# Reading an Interface Residue by Residue: A Minibinder on an ASCH Domain

Target, an ASCH domain-containing protein from Hymenobacter: MKAISLIQPYATLIMLGYKSYETRSWTTKHRGPLAIAASAGKPKWAREVAEKDPIVSALLAKHSLTFDTLPRGGIVGTCQVGEMNPTDGFSELSDTERACGDYGPRRWAWTLYDVRPLPRLVGCKGALSIWQVPDAIAALVEHALAA

Starting binder, an 89-residue minibinder: DLRMTDEERRDLKREARRIERAYLRNRGFDRSGALRRLLRQLFPDEEGEDHVEDLVRYSESVVYESAEEFADDMVAAVDQMLEAIDEQR

A model of the two together, with the target as the first chain:
Amino acid sequence: MKAISLIQPYATLIMLGYKSYETRSWTTKHRGPLAIAASAGKPKWAREVAEKDPIVSALLAKHSLTFDTLPRGGIVGTCQVGEMNPTDGFSELSDTERACGDYGPRRWAWTLYDVRPLPRLVGCKGALSIWQVPDAIAALVEHALAA
Amino acid sequence: DLRMTDEERRDLKREARRIERAYLRNRGFDRSGALRRLLRQLFPDEEGEDHVEDLVRYSESVVYESAEEFADDMVAAVDQMLEAIDEQR
């Protein structure tokens, strides 16, 4: 089971269906199943987005979520990763999608689909790039998705 | 082929440890700014700036308990970034 780690609120925005692309300065050859992990950190800039960005703050409020109540330190769900395209080609993003990612130059947008939220976070330490979920943790994730 | 030399790895680890010690001593210290300046030495090109920002954002996502943990993770993160870039070639 492959995974990537995101700073909240972005992992939850994927799980709620508002964020359909993850943007990075790099790509990978991996396609298909991908676990989404929420990072443990609470950087000031992410809190400012969650509390002050007009779109992101409204989305969180709609779901009765706050920056401090978001799940962190583990896997929050799974998806499928598809095409990875340069952000330069993204001229027709909705305002919501643009607020949910960094579409600046020299970046890649990773298409995410078939999102499956977990009912509860499964604790797991992440890494920078795509990383391998330990087998025991992957089994817990698969079991939780089957329930 | 994209790899840190042994010297670059040692320098990164030493300077990252110094940065985190300064931050642990004074939480007003601009750790991300210092790390950004350090990483620009390894990623000097225009494309490198985007990699530097991804690495800095990554560092902000982790809660570190010691300067040694921070330094080790920064070395590992740079290695992972260089591997990802090399795989795109």

Every structure and every binding outcome here is computed by a model; nothing has been measured at the bench.

The binder meets the target mainly through two helices, helix 3 and helix 4. On the target, the site mixes three kinds of surface. There is a basic patch around Arg106 and Arg107, a greasy and aromatic part that includes Ile7, Trp26, Trp45 and Leu128, and stretches of exposed backbone, notably at Ser25, Gly41 and Leu128.

In the starting design, helix 3 brings acids to the basic patch. Binder Glu46 and Asp50 pair with target Arg106, while binder Asp54 pairs with target Arg107 and hydrogen-bonds to target Ser25. Further along, binder Tyr58 lies against target Ala127 and Leu128, and binder Ser61 sits by target Ile7. Helix 4 adds small and medium side chains: binder Ala77 and Met81 reach target Leu128, and Met81 and Ala84 touch target Trp26.

Each trial below mutates the template, meaning the best design so far. Try to guess each answer before reading it.

## Trial 1: H51M/A84I

Q: Should H51M/A84I be avoided on the starting design?

A: No, the pair is predicted to boost binding, and both mutations enter the template. In helix 3, His51 hydrogen-bonds to target Ser25; Met51 gives that up and rests on target Trp26 instead. In helix 4, residue 84 touches Trp26 both before and after, but Ile84 is larger than Ala84. A likely reason for the gain is more greasy surface against an aromatic ring, though the pair doesn't show which mutation matters more.

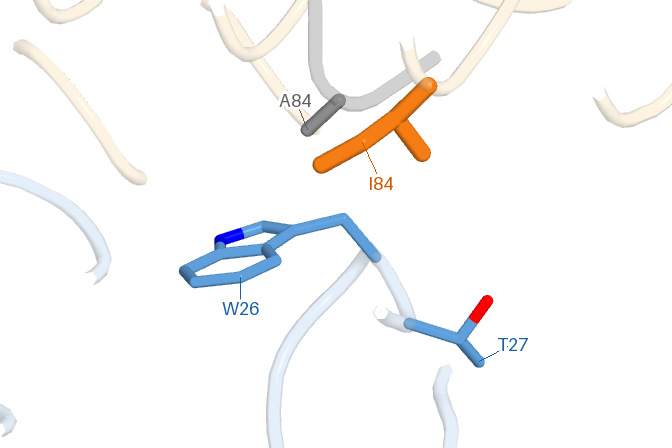
A84I in close-up, with the old side chain in gray, the new one in orange, and target residues Trp26 and Thr27 in blue. Only one of the repeated predictions is pictured each time, with dashes for its possible hydrogen bonds; the description keeps to bonds found in a majority of the models.

## Trial 2: S61M/I84A

Q: Does S61M/I84A bring about stronger binding than the template's?

A: No, binding is predicted to weaken, so the template keeps Ser61 and Ile84. Ser61, near the end of helix 3, packs against target Ile7 and Pro43 and hydrogen-bonds to target Ser39. Met61 still touches Ile7 and Ser39, and its backbone bond to target Gly41 survives, but the Ser39 hydrogen bond and the Pro43 contact are gone. In helix 4, Ala84 loses Trp26 and only grazes target Thr27. Ala84 is probably too short to replace isoleucine's contact, but the two losses can't be weighed separately.

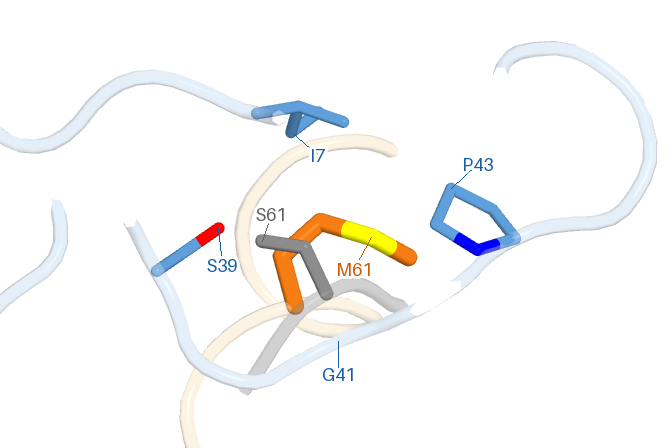
S61M in close-up, with target residues Ile7, Ser39, Gly41 and Pro43.

## Trial 3: E47Q/D54E

Q: How does E47Q/D54E change binding to the target?

A: It is predicted to boost it, and both mutations join the template. Residue 47, in helix 3, has no steady target contact as either glutamate or glutamine, so the contacts say nothing about its part. Residue 54 is more telling. Glu54 keeps everything Asp54 does, namely the hydrogen bonds to target Ser25 and the salt bridge with target Arg107, and also packs against Ser25 and Trp26. Glutamate has the same charge on a longer side chain, which may explain the extra contact.

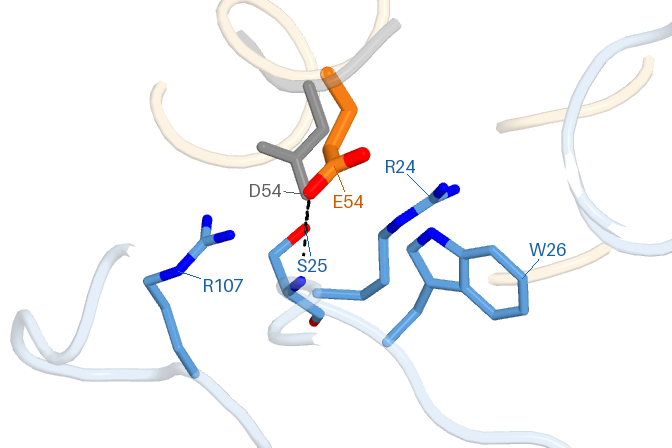
D54E in close-up, with target residues Arg24, Ser25, Trp26 and Arg107.

## Trial 4: D50Y/Y58L

Q: If the D50Y/Y58L variant were made, would it lose grip on the target?

A: Yes, its grip is expected to loosen, and neither mutation is kept. In helix 3, Asp50 forms a salt bridge with target Arg106; Tyr50 packs on Arg106 and Pro105 without a charge to offer. Leu58 trades Tyr58's contact with target Ala127 for one with Ile7 and keeps Leu128. The binder also shifts: Gln47 gains hydrogen bonds to the target's backbone, while Glu60 lets go of target Trp45 and Pro43. The lost charge pairing may contribute, but with two mutations and a moved binder the cause stays open.

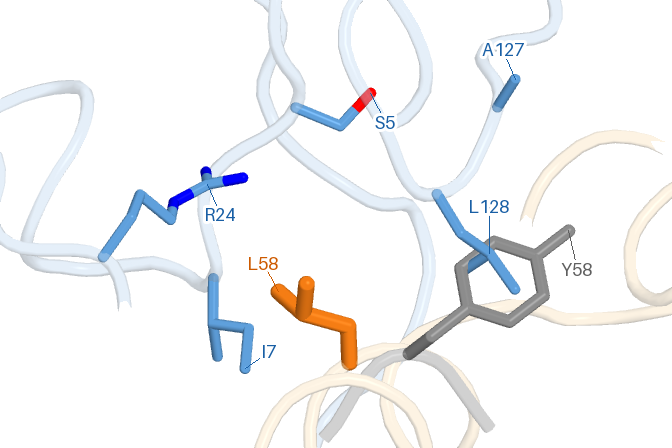
Y58L in close-up, with target residues Ser5, Ile7, Arg24, Ala127 and Leu128.

## Trial 5: D50L/S61G/A76R

Q: Is complex formation with the target favoured or disfavoured by D50L/S61G/A76R?

A: Favoured, according to the prediction, and all three mutations enter the template. Leu50 gives up the salt bridge with target Arg106 but still packs on it. Gly61 loses the contact with target Ile7 and keeps a backbone hydrogen bond to Gly41. In helix 4, Ala76 touches nothing steadily, whereas Arg76 hydrogen-bonds to the backbone of target Leu128 and Ile130. The binder shifts too, and Gln47 now hydrogen-bonds to the backbone of target Ser25 and Arg106. Arginine's long polar side chain plausibly helps, but no single mutation can be given the credit.

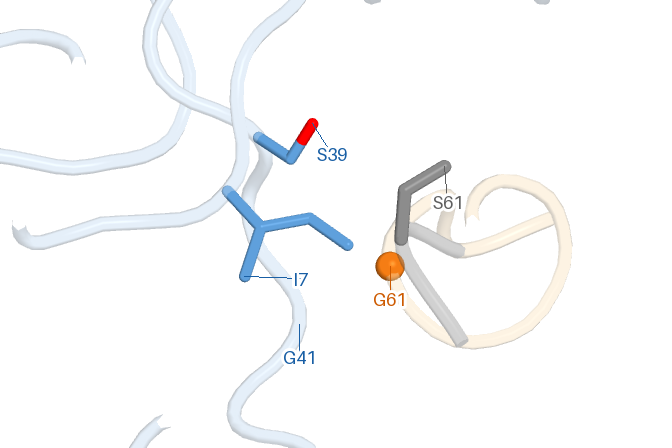
S61G in close-up, with target residues Ile7, Ser39 and Gly41.

## Trial 6: L55R/Q88F

Q: Should L55R/Q88F be avoided?

A: Yes, binding is predicted to drop sharply, and the template stands. Leu55, in helix 3, lightly touches target Leu128. Gln88, near the end of helix 4, hydrogen-bonds to target Thr27. The model can't place this variant on the target with confidence, so there are no new contacts to interpret. What can be said is that L55R puts a charge beside a greasy residue and that phenylalanine's side chain can't hydrogen-bond as glutamine's does. Either could hurt.

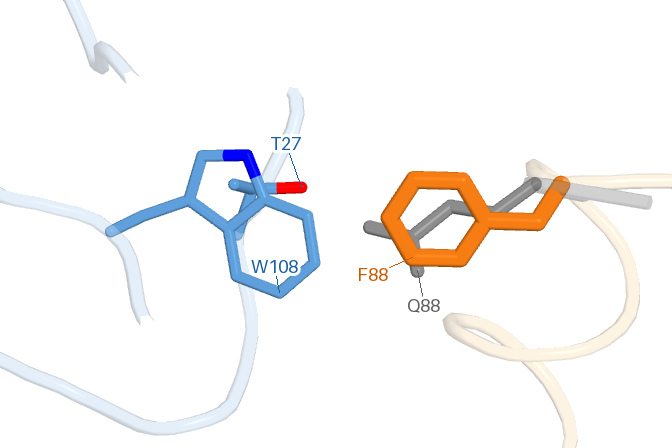
Q88F in close-up, with the variant laid onto the earlier design's pose and target residues Thr27 and Trp108 shown.

## Trial 7: L55N/Q88Y

Q: Does L55N/Q88Y bring about stronger binding than the template's?

A: No, the model expects weaker binding, and both mutations are dropped. Asn55 grazes target Leu128 much as Leu55 does. Tyr88 swaps the hydrogen bond to target Thr27 for packing against target Trp108, and elsewhere binder Met81 loses its contact with target Trp26. Losing the polar contact at Thr27 may cost more than the new aromatic one returns, although L55N could share the blame.

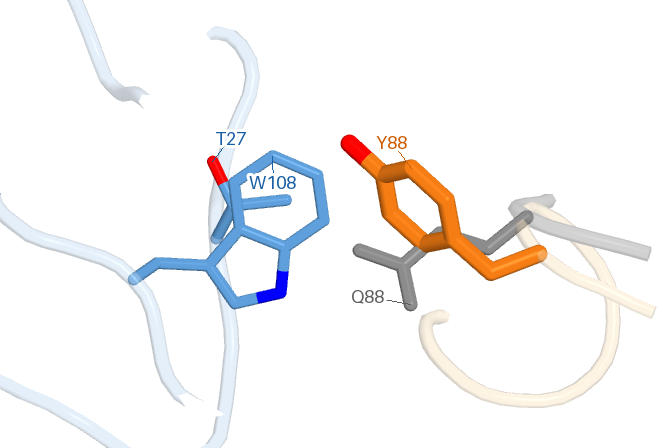
Q88Y in close-up, with target residues Thr27 and Trp108.

## Trial 8: Y58I/E87W

Q: How does Y58I/E87W change binding to the target?

A: It is predicted to erode it badly, so the template is unchanged. In the current pose, Tyr58 in helix 3 packs on target Ile7 and Arg24 and hydrogen-bonds to target Glu22 and Arg24. Ile58 loses all of that and packs on target Leu128 instead. In helix 4, Trp87 packs on target Lys29, which Glu87 only grazes. Isoleucine's side chain has no polar group to replace tyrosine's hydrogen bonds, a likely part of the loss, though E87W isn't ruled out.

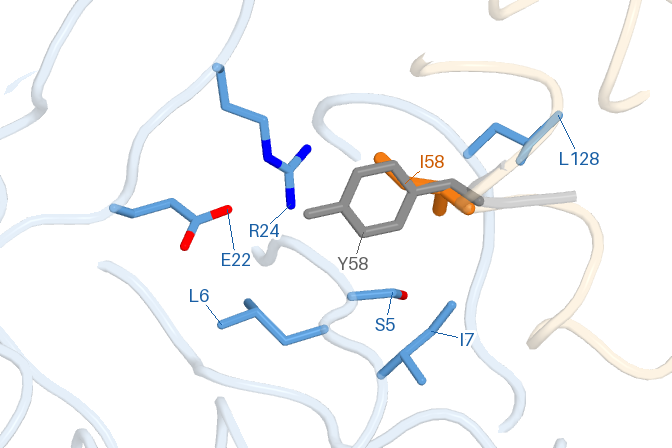
Y58I in close-up, with target residues Ser5, Leu6, Ile7, Glu22, Arg24 and Leu128.

## Trial 9: R57L

Q: If the R57L variant were made, would it lose grip on the target?

A: Yes, its grip is predicted to loosen, and Arg57 stays. This mutation is tested alone, so the result belongs to it. Both Arg57 and Leu57, in helix 3, pack on target Trp45, so the direct contact doesn't explain the loss. The change shows elsewhere: the binder shifts, Gln47 loses its hydrogen bonds to the target's backbone, and Leu50 leaves target Arg106. Glu54 gains a salt bridge with target Arg24, which evidently doesn't compensate in the model.

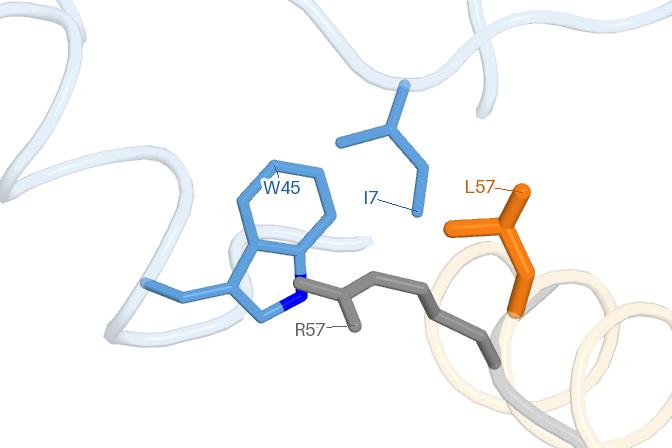
R57L in close-up, with target residues Ile7 and Trp45.

## Trial 10: E54M

Q: Is complex formation with the target favoured or disfavoured by E54M?

A: Strongly disfavoured in the prediction, and Glu54 remains. This is another mutation tested alone. In helix 3, Glu54 forms a salt bridge with target Arg107, hydrogen-bonds to target Ser25 and Trp26, and packs on Arg24 and Ser25. With Met54, the model no longer settles on a confident placement. Methionine is similar in length but carries no charge, so losing the polar and ionic contacts is the likely reason.

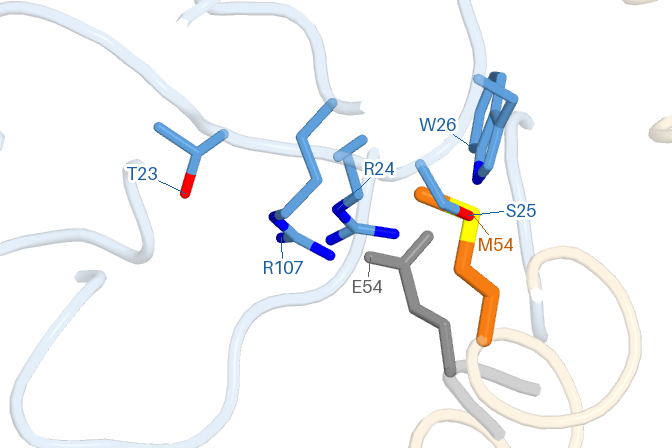
E54M in close-up, with the variant laid onto the earlier design's pose and target residues Thr23, Arg24, Ser25, Trp26 and Arg107 shown.

## Trial 11: E46W/D73L

Q: Should E46W/D73L be avoided?

A: Yes, a large drop in binding is predicted, and neither mutation is carried forward. Glu46, in helix 3, forms a salt bridge with target Arg106. Asp73, in helix 4, hydrogen-bonds to the backbone of target Leu128 and packs there and on Ala127. Trp46 and Leu73 have no steady target contact at all, and the binder shifts, costing Gln47 its backbone hydrogen bonds. Replacing two acids with greasy side chains removes polar contacts that neither newcomer can restore, but their shares can't be separated.

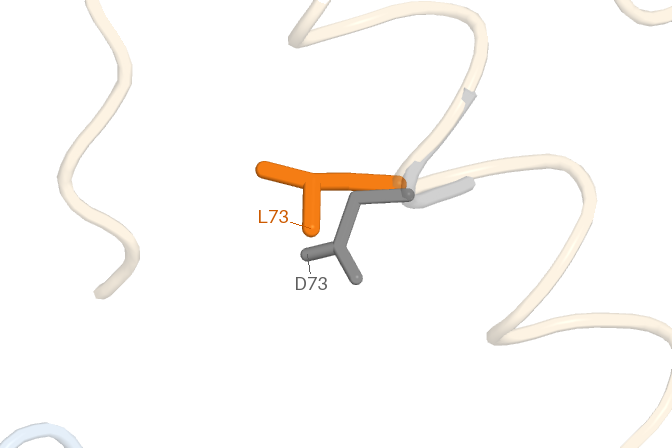
D73L in close-up, with the old binder laid onto the new pose and no target residue close enough to be drawn.

## Trial 12: M51E/E87D

Q: Does M51E/E87D bring about stronger binding than the template's?

A: No, binding is predicted to weaken, and the template keeps Met51 and Glu87. Met51 packs on target Ser25 and Trp26, whereas Glu51 barely reaches Ser25. Residue 87 goes from grazing target Lys29 to not touching it. Gln47's backbone hydrogen bonds disappear as well, while Glu54 picks up a salt bridge with target Arg24. A charged side chain is probably a poor stand-in for methionine beside Trp26, with E87D a less visible partner.

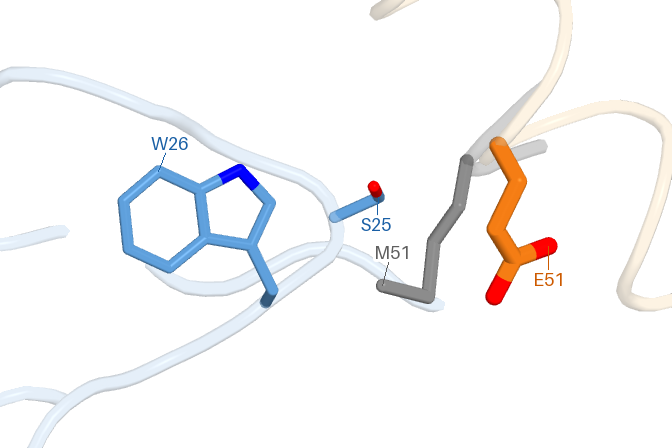
M51E in close-up, with target residues Ser25 and Trp26.

## Trial 13: E87L/Q88Y

Q: How does E87L/Q88Y change binding to the target?

A: It is predicted to erode it, so neither mutation is adopted. Leu87 loses the slight touch on target Lys29. Tyr88 again leaves target Thr27 and packs on target Trp108, as in trial 7. Q88Y has now come with two different partners and weaker predicted binding each time, which hints that the Thr27 hydrogen bond matters, without proving it.

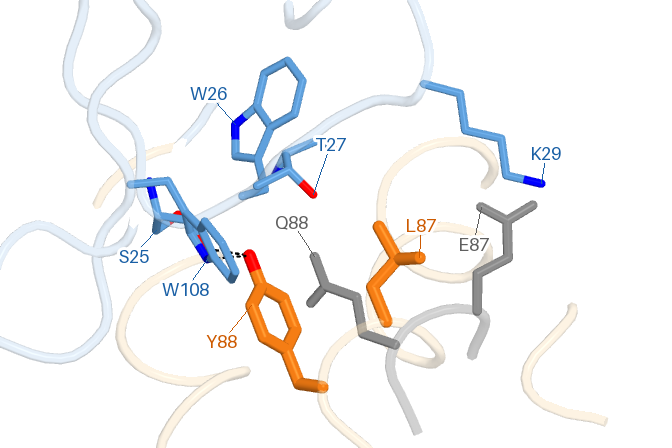
E87L/Q88Y in close-up, with target residues Ser25, Trp26, Thr27, Lys29 and Trp108.

## Trial 14: R57W/Y64L/A77S

Q: If the R57W/Y64L/A77S variant were made, would it lose grip on the target?

A: Yes, its grip is expected to loosen greatly, and all three mutations are dropped. Trp57 touches more than Arg57 does, adding target Leu6, Ile7 and Arg24 to Trp45. Yet Tyr58 loses target Ile7, and Gln47 loses its backbone hydrogen bonds. Ser77 still packs on target Leu128, and residue 64, in the loop, makes only faint contact either way. The bulky tryptophan may crowd its neighbours, but the contacts don't settle it.

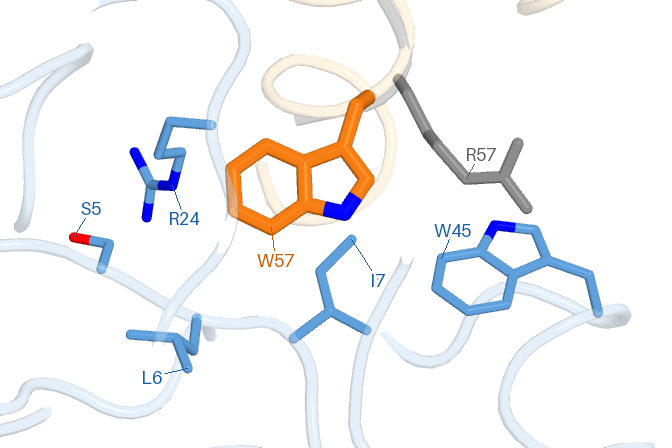
R57W in close-up, with target residues Ser5, Leu6, Ile7, Arg24 and Trp45.

## Trial 15: Q47E/M51F/R76A

Q: Is complex formation with the target favoured or disfavoured by Q47E/M51F/R76A?

A: Disfavoured, the model predicts, and the template is unchanged. Glu47 loses Gln47's hydrogen bonds to the backbone of target Ser25 and Arg106. Phe51 packs on target Ser25 and Trp26 just as Met51 does. Ala76 gives up Arg76's hydrogen bonds to the backbone of target Leu128 and Ile130, which its short, nonpolar side chain can't make. Lost hydrogen bonds at 47 and 76 are the likeliest cause, in unknown proportion.

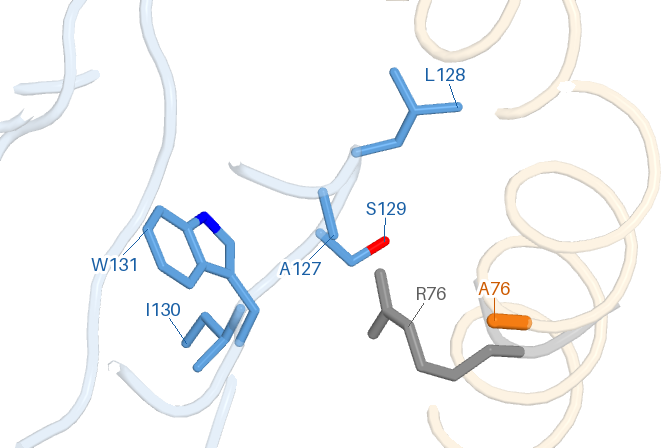
R76A in close-up, with target residues Ala127, Leu128, Ser129, Ile130 and Trp131.

## Trial 16: M51H/M74I

Q: Should M51H/M74I be avoided?

A: Not necessarily; it is predicted to be neutral, and with no gain the template stays as it is. His51 brings back the hydrogen bond to target Ser25 and gives up Trp26. In helix 4, Ile74 only grazes target Leu128, where Met74 packs. A polar contact may be standing in for a greasy one at position 51, though opposite effects from the two mutations could also cancel.

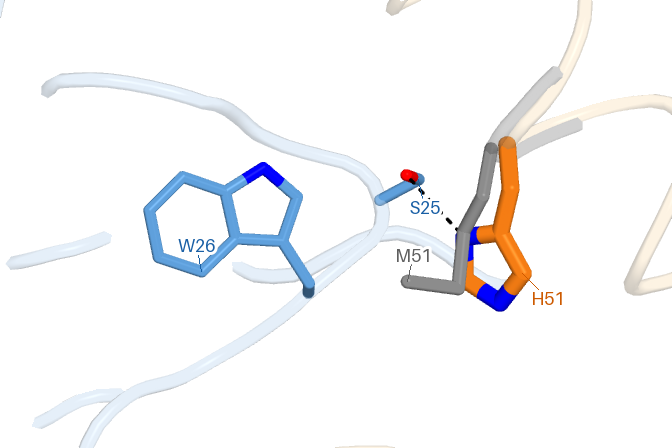
M51H in close-up, with target residues Ser25 and Trp26.

## Trial 17: G61A

Q: Does G61A bring about stronger binding than the template's?

A: Yes, stronger binding is predicted, and Ala61 enters the template. Tested alone, this mutation earns the credit itself. Gly61 offers only its backbone hydrogen bond to target Gly41. Ala61 keeps that bond and also packs on target Ile7. A small nonpolar group filling space beside a greasy residue is the likely reason.

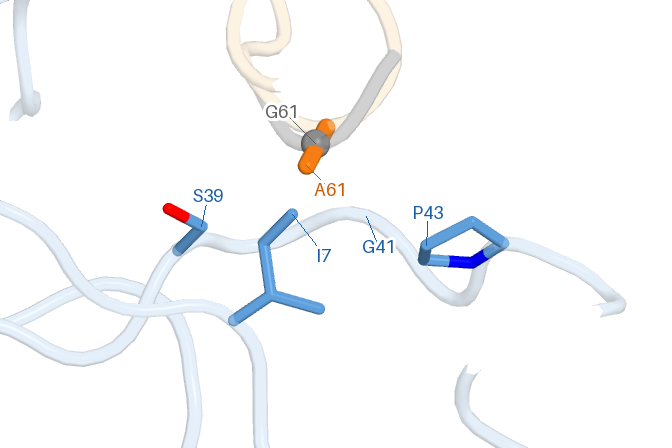
G61A in close-up, with target residues Ile7, Ser39, Gly41 and Pro43.

## Trial 18: R57M/Y58W

Q: How does R57M/Y58W change binding to the target?

A: It is predicted to erode it, so Arg57 and Tyr58 stay. Met57 still packs on target Trp45. Trp58 keeps target Ile7 and Arg24 and adds Leu6, but loses the hydrogen bonds to target Glu22 and Arg24. Those lost bonds may outweigh the extra packing, while R57M may add its own cost.

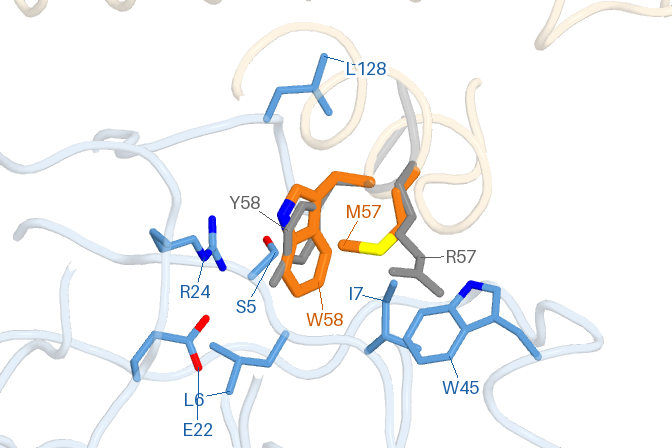
R57M/Y58W in close-up, with target residues Ser5, Leu6, Ile7, Glu22, Arg24, Trp45 and Leu128.

## The best design

The best design is the template from trial 17. It carries E47Q, D50L, H51M, D54E, S61A, A76R and A84I, and its predicted binding is far stronger than the starting design's.

Final binder: DLRMTDEERRDLKREARRIERAYLRNRGFDRSGALRRLLRQLFPDEQGELMVEELVRYSEAVVYESAEEFADDMVRAVDQMLEIIDEQR

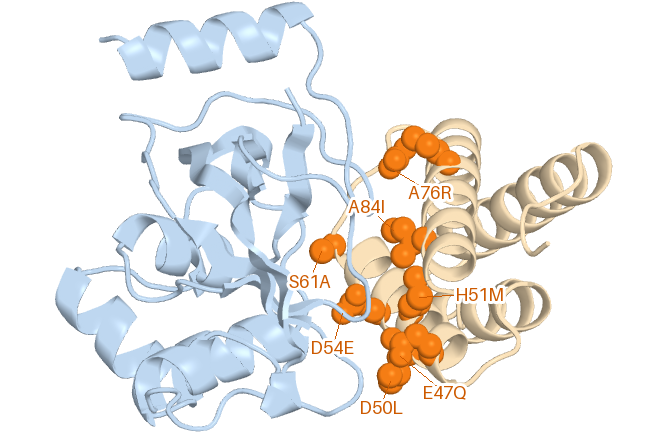
The whole final complex, with the target in pale blue, the binder in pale orange, and side chains that differ from the start as orange spheres.

## What this target wants from a binder

The predictions favor an acid at position 54 above all. Glutamate there answers target Arg107 and Ser25, and the lone swap to methionine is among the most damaging changes. Position 57 favors arginine: leucine alone weakens predicted binding, and methionine and tryptophan appear only in losing combinations, even though all of them touch target Trp45.

Position 61 favors something small. Alanine beats glycine in a clean comparison, while methionine's poor showing comes with a second mutation. Tyrosine looks best at 58, where it combines packing with hydrogen bonds; leucine, isoleucine and tryptophan all do worse, but always with a partner.

Other lessons are more tentative. Glutamine at 47 and arginine at 76 suit the target's exposed backbone, and Asp73 appears to do the same. Glutamine at 88 seems preferable to an aromatic. Near target Trp26, isoleucine at 84 looks useful, and position 51 seems to tolerate methionine or histidine better than glutamate. At 50, leucine appears in a winning combination despite losing a salt bridge, so not every charge pair at target Arg106 is essential.

What to avoid, then, is trading a well-placed polar group for sheer bulk. Several variants here gain packing and still lose predicted binding.